# Editing a minibinder against a fungal adenosine deaminase domain protein

Our target was an adenosine deaminase domain-containing protein from leotiomyceta, possibly just one domain of it.

Target sequence: MPEGKHDYNLETFFPLFSSYIYNLITDEESIRYTTTSVLTDFLNDGVCYLELRTTPRGTPHISAEEYITILLSTISSFEAKNSQLHTRLILAIDRRHTPEQAASTLAIALKHRADGVVGLDLCGDPTARPGGEVDIFTPVFEEARKEGLGITVHFAEAEASGSKKELETLLSWQPGRLGHVIWEDEETKKEIARRGLCLELCLSCNVSAGMVRGGFEGHHFGHWIDVEGPMISLGTDDVGVFGSPLSNEYRLVAEHFNLDRDDICRLAREAIDGIFGGEKEKERLRRVMWTVWSAVDRDSEK

Starting minibinder: SEREREERERRLNEILEDIHERFERGEDPLELFRELLRELEEMADDNPDFPVFKARLERMIDLLEAILAAAARQ

Folding the sequences together gives this model.
């Protein structure tokens, strides 16, 4: 392919416009509308617990903290009217941020913890810090952990971010979940399994972005489903606020890895232990998912 | 057939490339997405990802319409 030219297919197209679309969402009214739209989509997809991830962002109209406050207010209003879906927020730190920006994000997360902020994420271009200098974020993630926030990180997303130094630094933060998990070595795979970490996998985004070989059947989901210890949480990509539904990700794994309905139910229930929403929420999910799953087929006509 | 599937994929790629190039030249993304949706509805396609792509496109159109309406009220 020519250098700099995009691979134009069904999965690479929407990211080409994501910056344009998100740059239009600059005021309280548009933020509330888009958030409500996303929550409605997940509700209609049958989701009962959701962790939305966002990088706090100021606009000419609102500060980064006001952006988070508007999101939390919108979530609260939606949940009051639609109690079957519980939504929590994870604040993301971009690899391109300064330590000062990262500290500001942490301060916002801690201030709004009681309002539904449950964790921190490390995201962004995996090649942005080619020296592997993610250690600049260590004080922020250590403080977040100490204060009880869940930690999730984009992990070994590209070959450039798969160095042993970087991966050991990320693991030193004691994350509960790891995203992507593509380029780590065998020693690191064993450590992931030993810790019983939750792996956040998005099949559609990894295949569409050309991050894996062999299409869906070649996806590293096939490796991890057979490994004892870690749990798998399927998710949508960073643009998944407006992307493919979560139910489609479950359909993909069932189709390409020959999982039946019982396998899918087990997969989803095992992921409950990986949420950042707390023990009461885990208990709710164990009751709701079991009850809903059991009831669906008893009275159905097909 | 495989040949027919490959030809449809090539045509889709050409349409997507054209849409992106027109966006880069300043054409209205909302109208471009509406045009793309019409093209997809006219295609016969057995690709299992096609319904997902159409749904995402429809949601993007709805989102843009709502955002632009909110901006106009300011």
């Amino acid at each position: 392919m020519p250098e700099g030219k995009h691979d134009y297919n069904l999965e690479t197209f929407f990211p080409l416009f994501s910056s344009y679309i998100y740059n239009l969402i600059t005021d309280e009214e548009s933020i509330r509308y888009t958030t409500t739209s996303v929550l409605t989509d997940f509700l209609n997809d049958g989701v009962c617990y959701l962790e939305l991830r966002t990088t706090p962002r100021g606009t000419p109209h609102i500060s980064a903290e006001e952006y988070i406050t508007i999101l939390l207010s919108t979530i609260s209003s939606f949940e009051a009217k639609n109690s079957q879906l519980h939504t929590r927020l994870i604040l993301a730190i971009d690899r391109r941020h300064t330590p000062e920006q990262a500290a500001s994000t942490l301060a916002i997360a801690l201030k709004h913890r009681a309002d539904g902020v449950v964790g921190l994420d490390l995201c962004g271009d995996p090649t942005a810090r080619p020296g592997g200098e993610v250690d600049i974020f260590t004080p922020v993630f250590e403080e977040a952990r100490k204060e009880g926030l869940g930690i999730t990180v984009h992990f070994a997303e590209a070959e450039a971010s798969g160095s042993k130094k970087e991966l050991e630094t990320l693991l030193s933060w004691q994350p509960g979940r790891l995203g992507h998990v593509i380029w780590e070595d065998e020693e690191t795979k064993k450590e992931i399994a030993r810790r019983g970490l939750c792996l956040e996998l998005c099949l559609s985004c990894n295949v569409s972005a050309g991050m894996v070989r062999g299409g869906f059947e070649g996806h590293h989901f096939g490796h991890w489903i057979d490994v004892e210890g870690p749990m798998i949480s399927l998710g949508t990509d960073d643009v998944g606020v407006f992307g493919s539904p979560l139910s489609n990700e479950y359909r993909l794994v069932a189709e390409h890895f020959n999982l039946d309905r019982d396998d899918i139910c087990r997969l989803a229930r095992e992921a409950i232990d990986g949420i950042f929403g707390g023990e009461k929420e885990k208990e709710r999910l164990r009751r709701v998912m079991w009850t809903v799953w059991s009831a669906v087929d008893r009275d159905s006509e097909k | 057939s495989e040949r027919e599937r490959e030809e449809r994929e090539r045509r889709l790629n050409e349409i997507l490339e054209d849409i992106h190039e027109r966006f880069e030249r300043g054409e209205d993304p909302l109208e471009l997405f509406r045009e793309l949706l019409r093209e997809l509805e006219e295609m016969a396609d057995d690709n299992p990802d096609f319904p997902v792509f159409k749904a995402r496109l429809e949601r993007m159109i709805d989102l843009l319409e709502a955002i632009l309406a909110a901006a106009a009220r300011q």

The site was mostly helical. At its centre lay the target's hydrophobic F13, F14, F17, Y20 and I21, with Y8 on one flank and Y33 and the acidic D27, E29 and D41 on another. Our 74-residue binder met it with three helices.

Every structure and outcome here came from computing and comparing models, not from measurement. Each round edited the best binder so far, which we'll call the incumbent.

## Round 1: L63K+R73N

The L63K+R73N variant's affinity probably stayed level with the incumbent's. On binder helix 3, L63 had rested against target F242, whereas lysine made a hydrogen bond to target S37 and a salt bridge to D41. Meanwhile, binder N73 gave up the arginine's salt bridge to target E29. Gains and losses may have cancelled, and we kept the starting design.

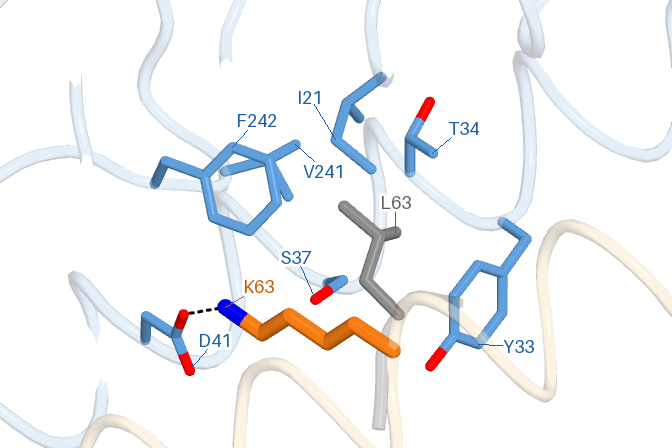
L63K near target S37, D41 and F242, with the old side chain gray, the new one orange and target residues blue. Dashes in these pictures mark polar contacts in a single prediction; a bond that most other predictions lack is treated as absent in the text.

## Round 2: E17W+A70H

In silico, E17W+A70H left affinity about the same. The tryptophan, on binder helix 1, kept the contact with target Y8 and also reached M1 and P2. The histidine, on helix 3, added hydrogen bonds to target D27 and E29. Notice that extra contacts at these edges brought no evident benefit. Neither edit was kept.

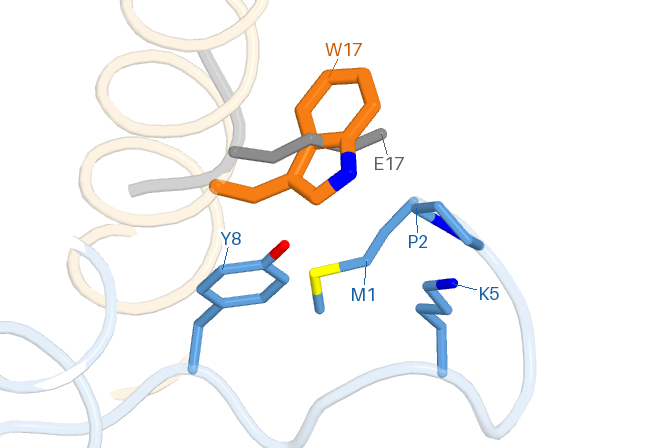
E17W with target M1, P2, K5 and Y8.

## Round 3: E17P+N47L

E17P+N47L seemed not to matter for predicted binding. Proline lost the contact with target Y8, and the leucine, in a binder loop, lost a faint touch on target L10. Proline usually strains a helix, so its tolerance suggested that little depended on binder E17. The incumbent stayed.

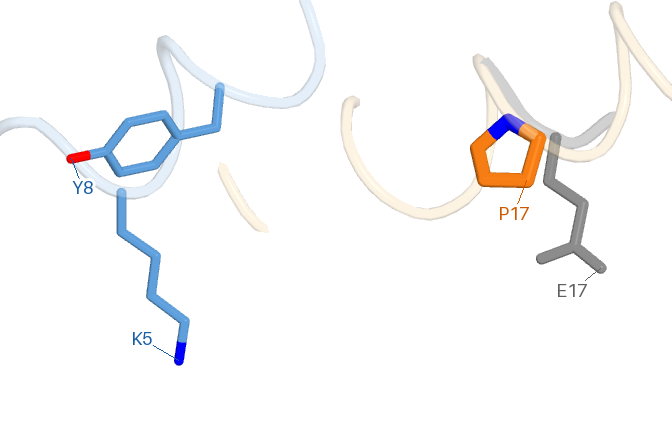
E17P beside target K5 and Y8.

## Round 4: F33N+R59L

For F33N+R59L, predicted binding was far weaker than the incumbent's. F33, on binder helix 2, had sat against target F13 and F17, while R59, on helix 3, had formed a salt bridge with target D41. The variant could not be placed reliably and was dropped. A polar group in the aromatic patch, the missing charge, or both could have been responsible.

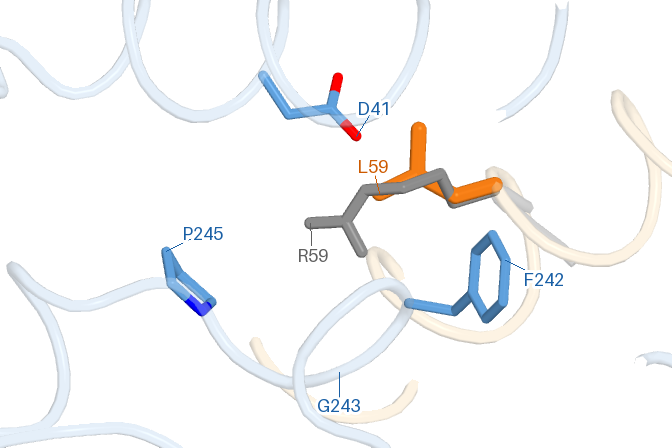
R59L, with the variant laid onto the earlier design's pose, near target D41, F242 and P245.

## Round 5: L63M+A70I

With L63M+A70I in place, predicted binding rose. On binder helix 3, position 63 shifted its contact from target F242 to V241. Where alanine had met only target E29, isoleucine also reached S30 and Y33. Fuller nonpolar packing plausibly helped, though we couldn't divide the credit. This variant became the incumbent.

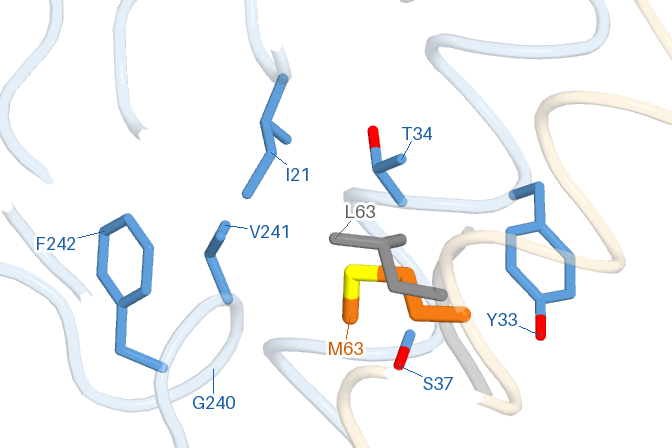
L63M among target T34, S37, V241 and F242.

## Round 6: F33Y+M63E

The F33Y+M63E variant's affinity probably sank far below the incumbent's. No dependable arrangement emerged, so we could reason only from the old contacts. Tyrosine added a hydroxyl to a ring that had faced target F13 and F17, and glutamate put a charge where methionine had touched target V241. Either group might have been costly to bury. We discarded both.

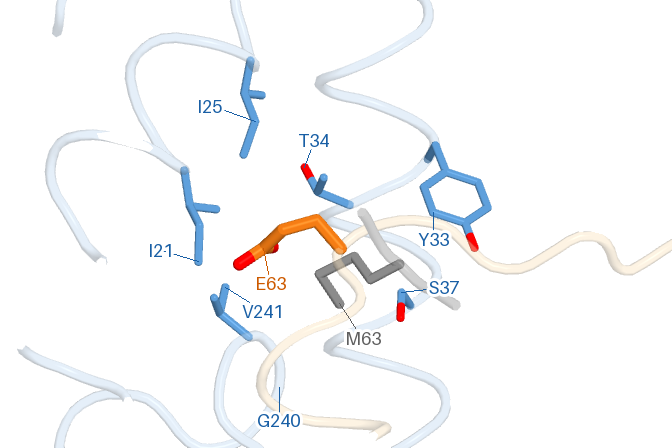
M63E, superimposed on the earlier design's pose, with target I21, T34 and V241.

## Round 7: E17I+P29Y

In silico, E17I+P29Y lowered affinity. The isoleucine still met target Y8, and the tyrosine, on binder helix 2, still met target Y20. Elsewhere, despite some new contacts, binder F33 and L36 both lost target F13. Perhaps replacing a compact proline with a large ring displaced helix 2, but the pair left that unproven. The incumbent held.

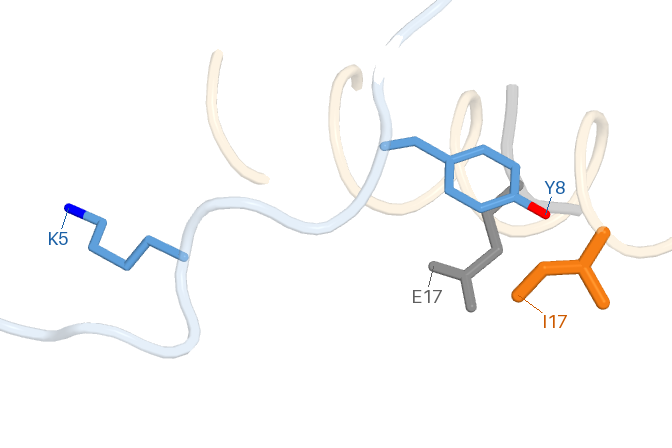
E17I next to target K5 and Y8.

## Round 8: H20N+A66G

H20N+A66G appeared to make little difference to modelled binding. Binder H20 had hydrogen-bonded to target Y8; asparagine lost that bond and lay against target F13 and L16. On helix 3, glycine only grazed target Y33, which alanine had pressed against. Neither old contact looked essential, and we carried neither edit forward.

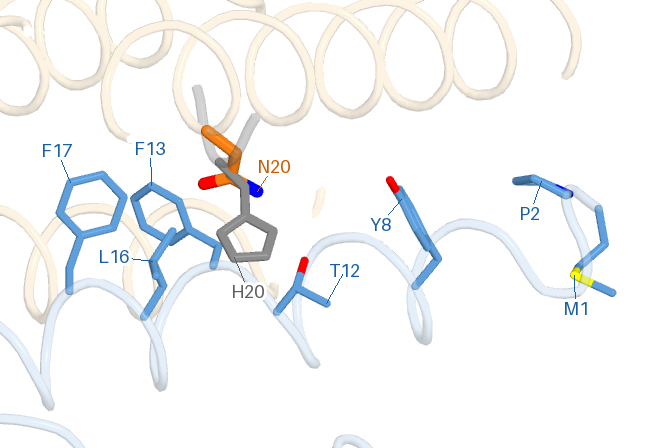
H20N with target Y8, F13, L16 and F17.

## Round 9: L16A+E17R

Computed binding for L16A+E17R was on par with the incumbent's. Shrinking binder L16 removed its contacts with target Y8 and F13, leaving N9, while the arginine merely brushed target D7 and Y8. Gains elsewhere, including a hydrogen bond from binder R59 to the backbone of target V241, may have compensated. The incumbent was unchanged.

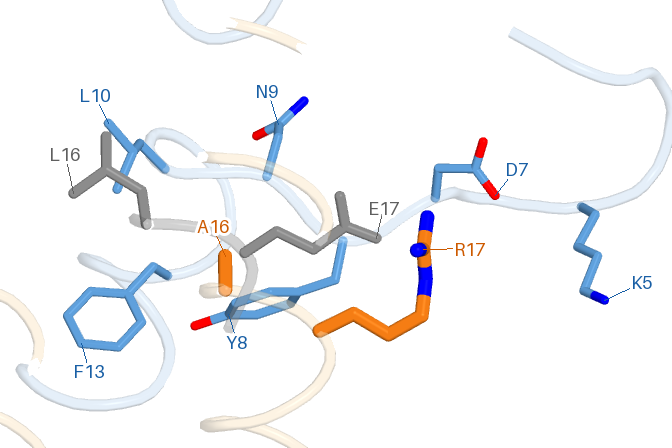
L16A+E17R near target D7, Y8, N9 and F13.

## Round 10: E17I+F23V

With E17I+F23V in place, predicted binding fell. The isoleucine touched target K5 as well as Y8. Further along binder helix 1, F23 had spanned target F17 and Y20, but valine reached only F17. Lost aromatic packing was a plausible cause. Remember, though, that E17I also appeared in round 7's decline, so we couldn't clear it. Both edits were dropped.

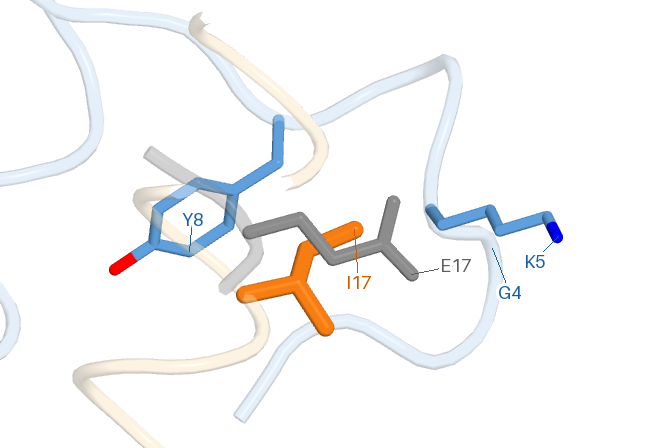
E17I alongside target G4, K5 and Y8.

## Round 11: A55Y+A66G

The A55Y+A66G variant's affinity probably rose above the incumbent's. Binder A55, on helix 3, had made no lasting contact, whereas tyrosine reached target P245, and aromatic rings often pack well on proline. Glycine again eased off target Y33, which now hydrogen-bonded to the backbone of binder D62. A66G had belonged to a neutral pair in round 8, hinting at the tyrosine without isolating it. Both edits entered the incumbent.

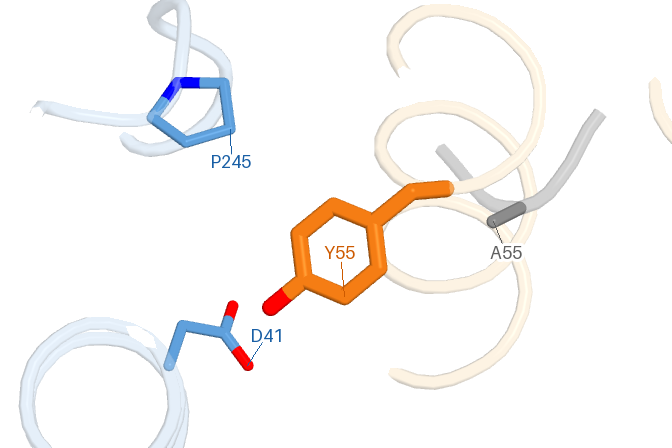
A55Y with target D41 and P245.

## Round 12: L16M+D49E

In silico, L16M+D49E did not appreciably alter affinity. The methionine kept target N9 and F13 but lost L10. On binder helix 3, glutamate preserved the aspartate's salt bridge to target R251. Similar chemistry apparently did a similar job, and the incumbent remained.

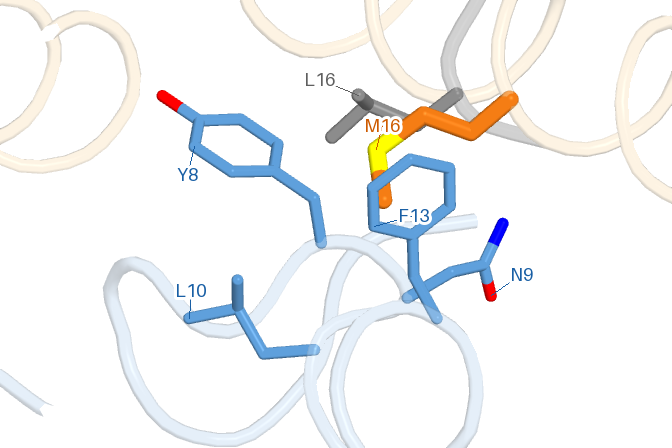
L16M among target Y8, N9, L10 and F13.

## Round 13: H20S+F33L

H20S+F33L seemed to help predicted binding. The histidine had been lying against target L16, and serine met target Y8 instead. Leucine kept the phenylalanine's partners, target F13 and F17. Around them, binder I19 and P29 gained target F17 and binder M60 gained target S18, although binder F53 lost target F13. Smaller side chains may have let the helices settle closer. We carried both edits forward.

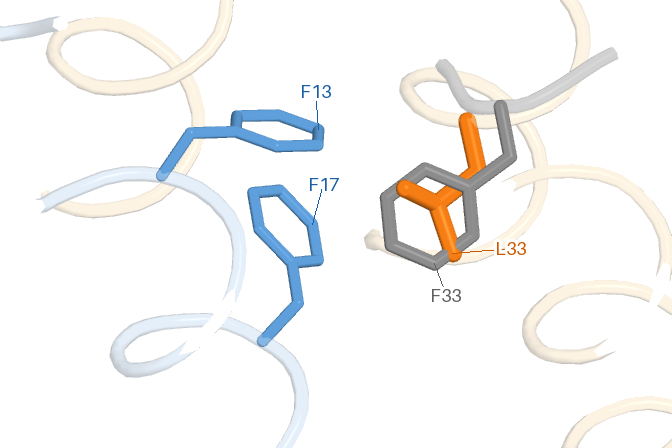
F33L facing target F13 and F17.

## Round 14: P29R+L33M

For P29R+L33M, expected binding was far weaker than the incumbent's. Binder P29 had nestled against target F17 and Y20, and binder L33 against target F13 and F17. The variant had no trustworthy placement from which to read new contacts. A long, charged arginine may have suited that aromatic surface poorly, though methionine could also have disturbed the fit. Neither edit was kept.

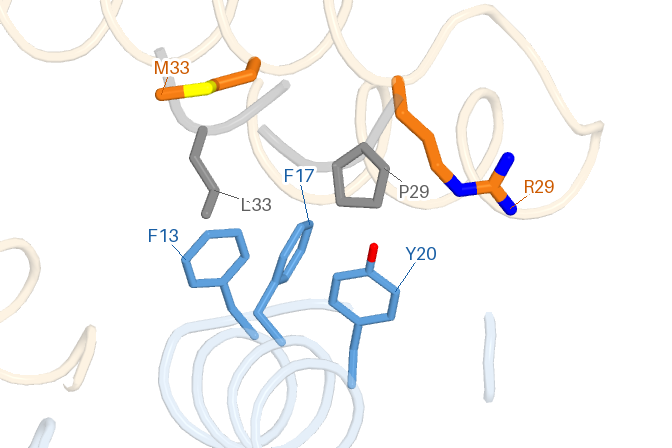
P29R+L33M, overlaid on the earlier design's pose, with target F13, F17 and Y20.

## H20S+F33L+A55Y+L63M+A66G+A70I together

The best design overall was the incumbent from round 13, which also carried the edits of rounds 5 and 11. It was predicted to bind far better than the start, with a confidently modelled interface.

Final sequence: SEREREERERRLNEILEDISERFERGEDPLELLRELLRELEEMADDNPDFPVFKYRLERMIDMLEGILAIAARQ

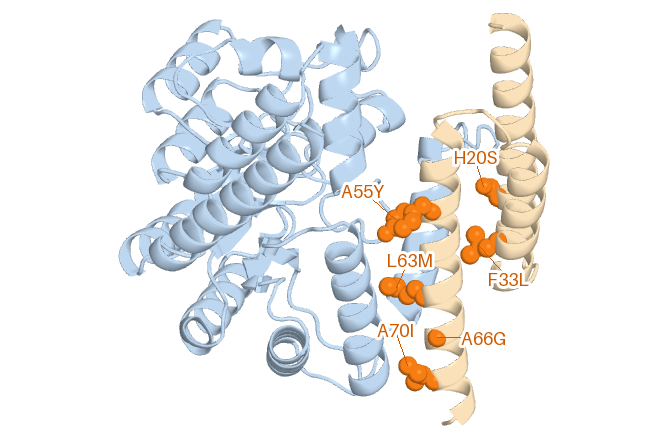
The whole final complex, with the target pale blue, the binder pale orange and side chains that differ from the start as orange spheres.

So what did this target want? The predictions favored a hydrophobic centre. Binder L16, I19, F23, P29, L33 and L36 covered the patch around target F13, F17 and Y20. From helix 3, binder F53, M60, M63, L64 and I67 extended that cover over target F14, I21, L24, I25 and F242.

Fit seemed to count for more than bulk. The favored binder combined an aromatic at 23, proline at 29, leucine at 33 and small residues at 20 and 66. Larger side chains sat where there was surface to reach, with binder Y55 on target P245 and binder I70 on target Y33. At the rim, binder R59 and R73 paired with target D41 and E29, and binder R56 hydrogen-bonded to the backbone of target F242.

Because edits came in pairs, the warnings were inferences. The predictions disfavored variants with polar groups at binder position 33, large residues at 29, a smaller side chain at 23, leucine at 59 or an acid at 63, although lysine was tolerated there. No variant edited at 17 brought a gain. Above all, they favored keeping snug, nonpolar side chains against the target's aromatic patch.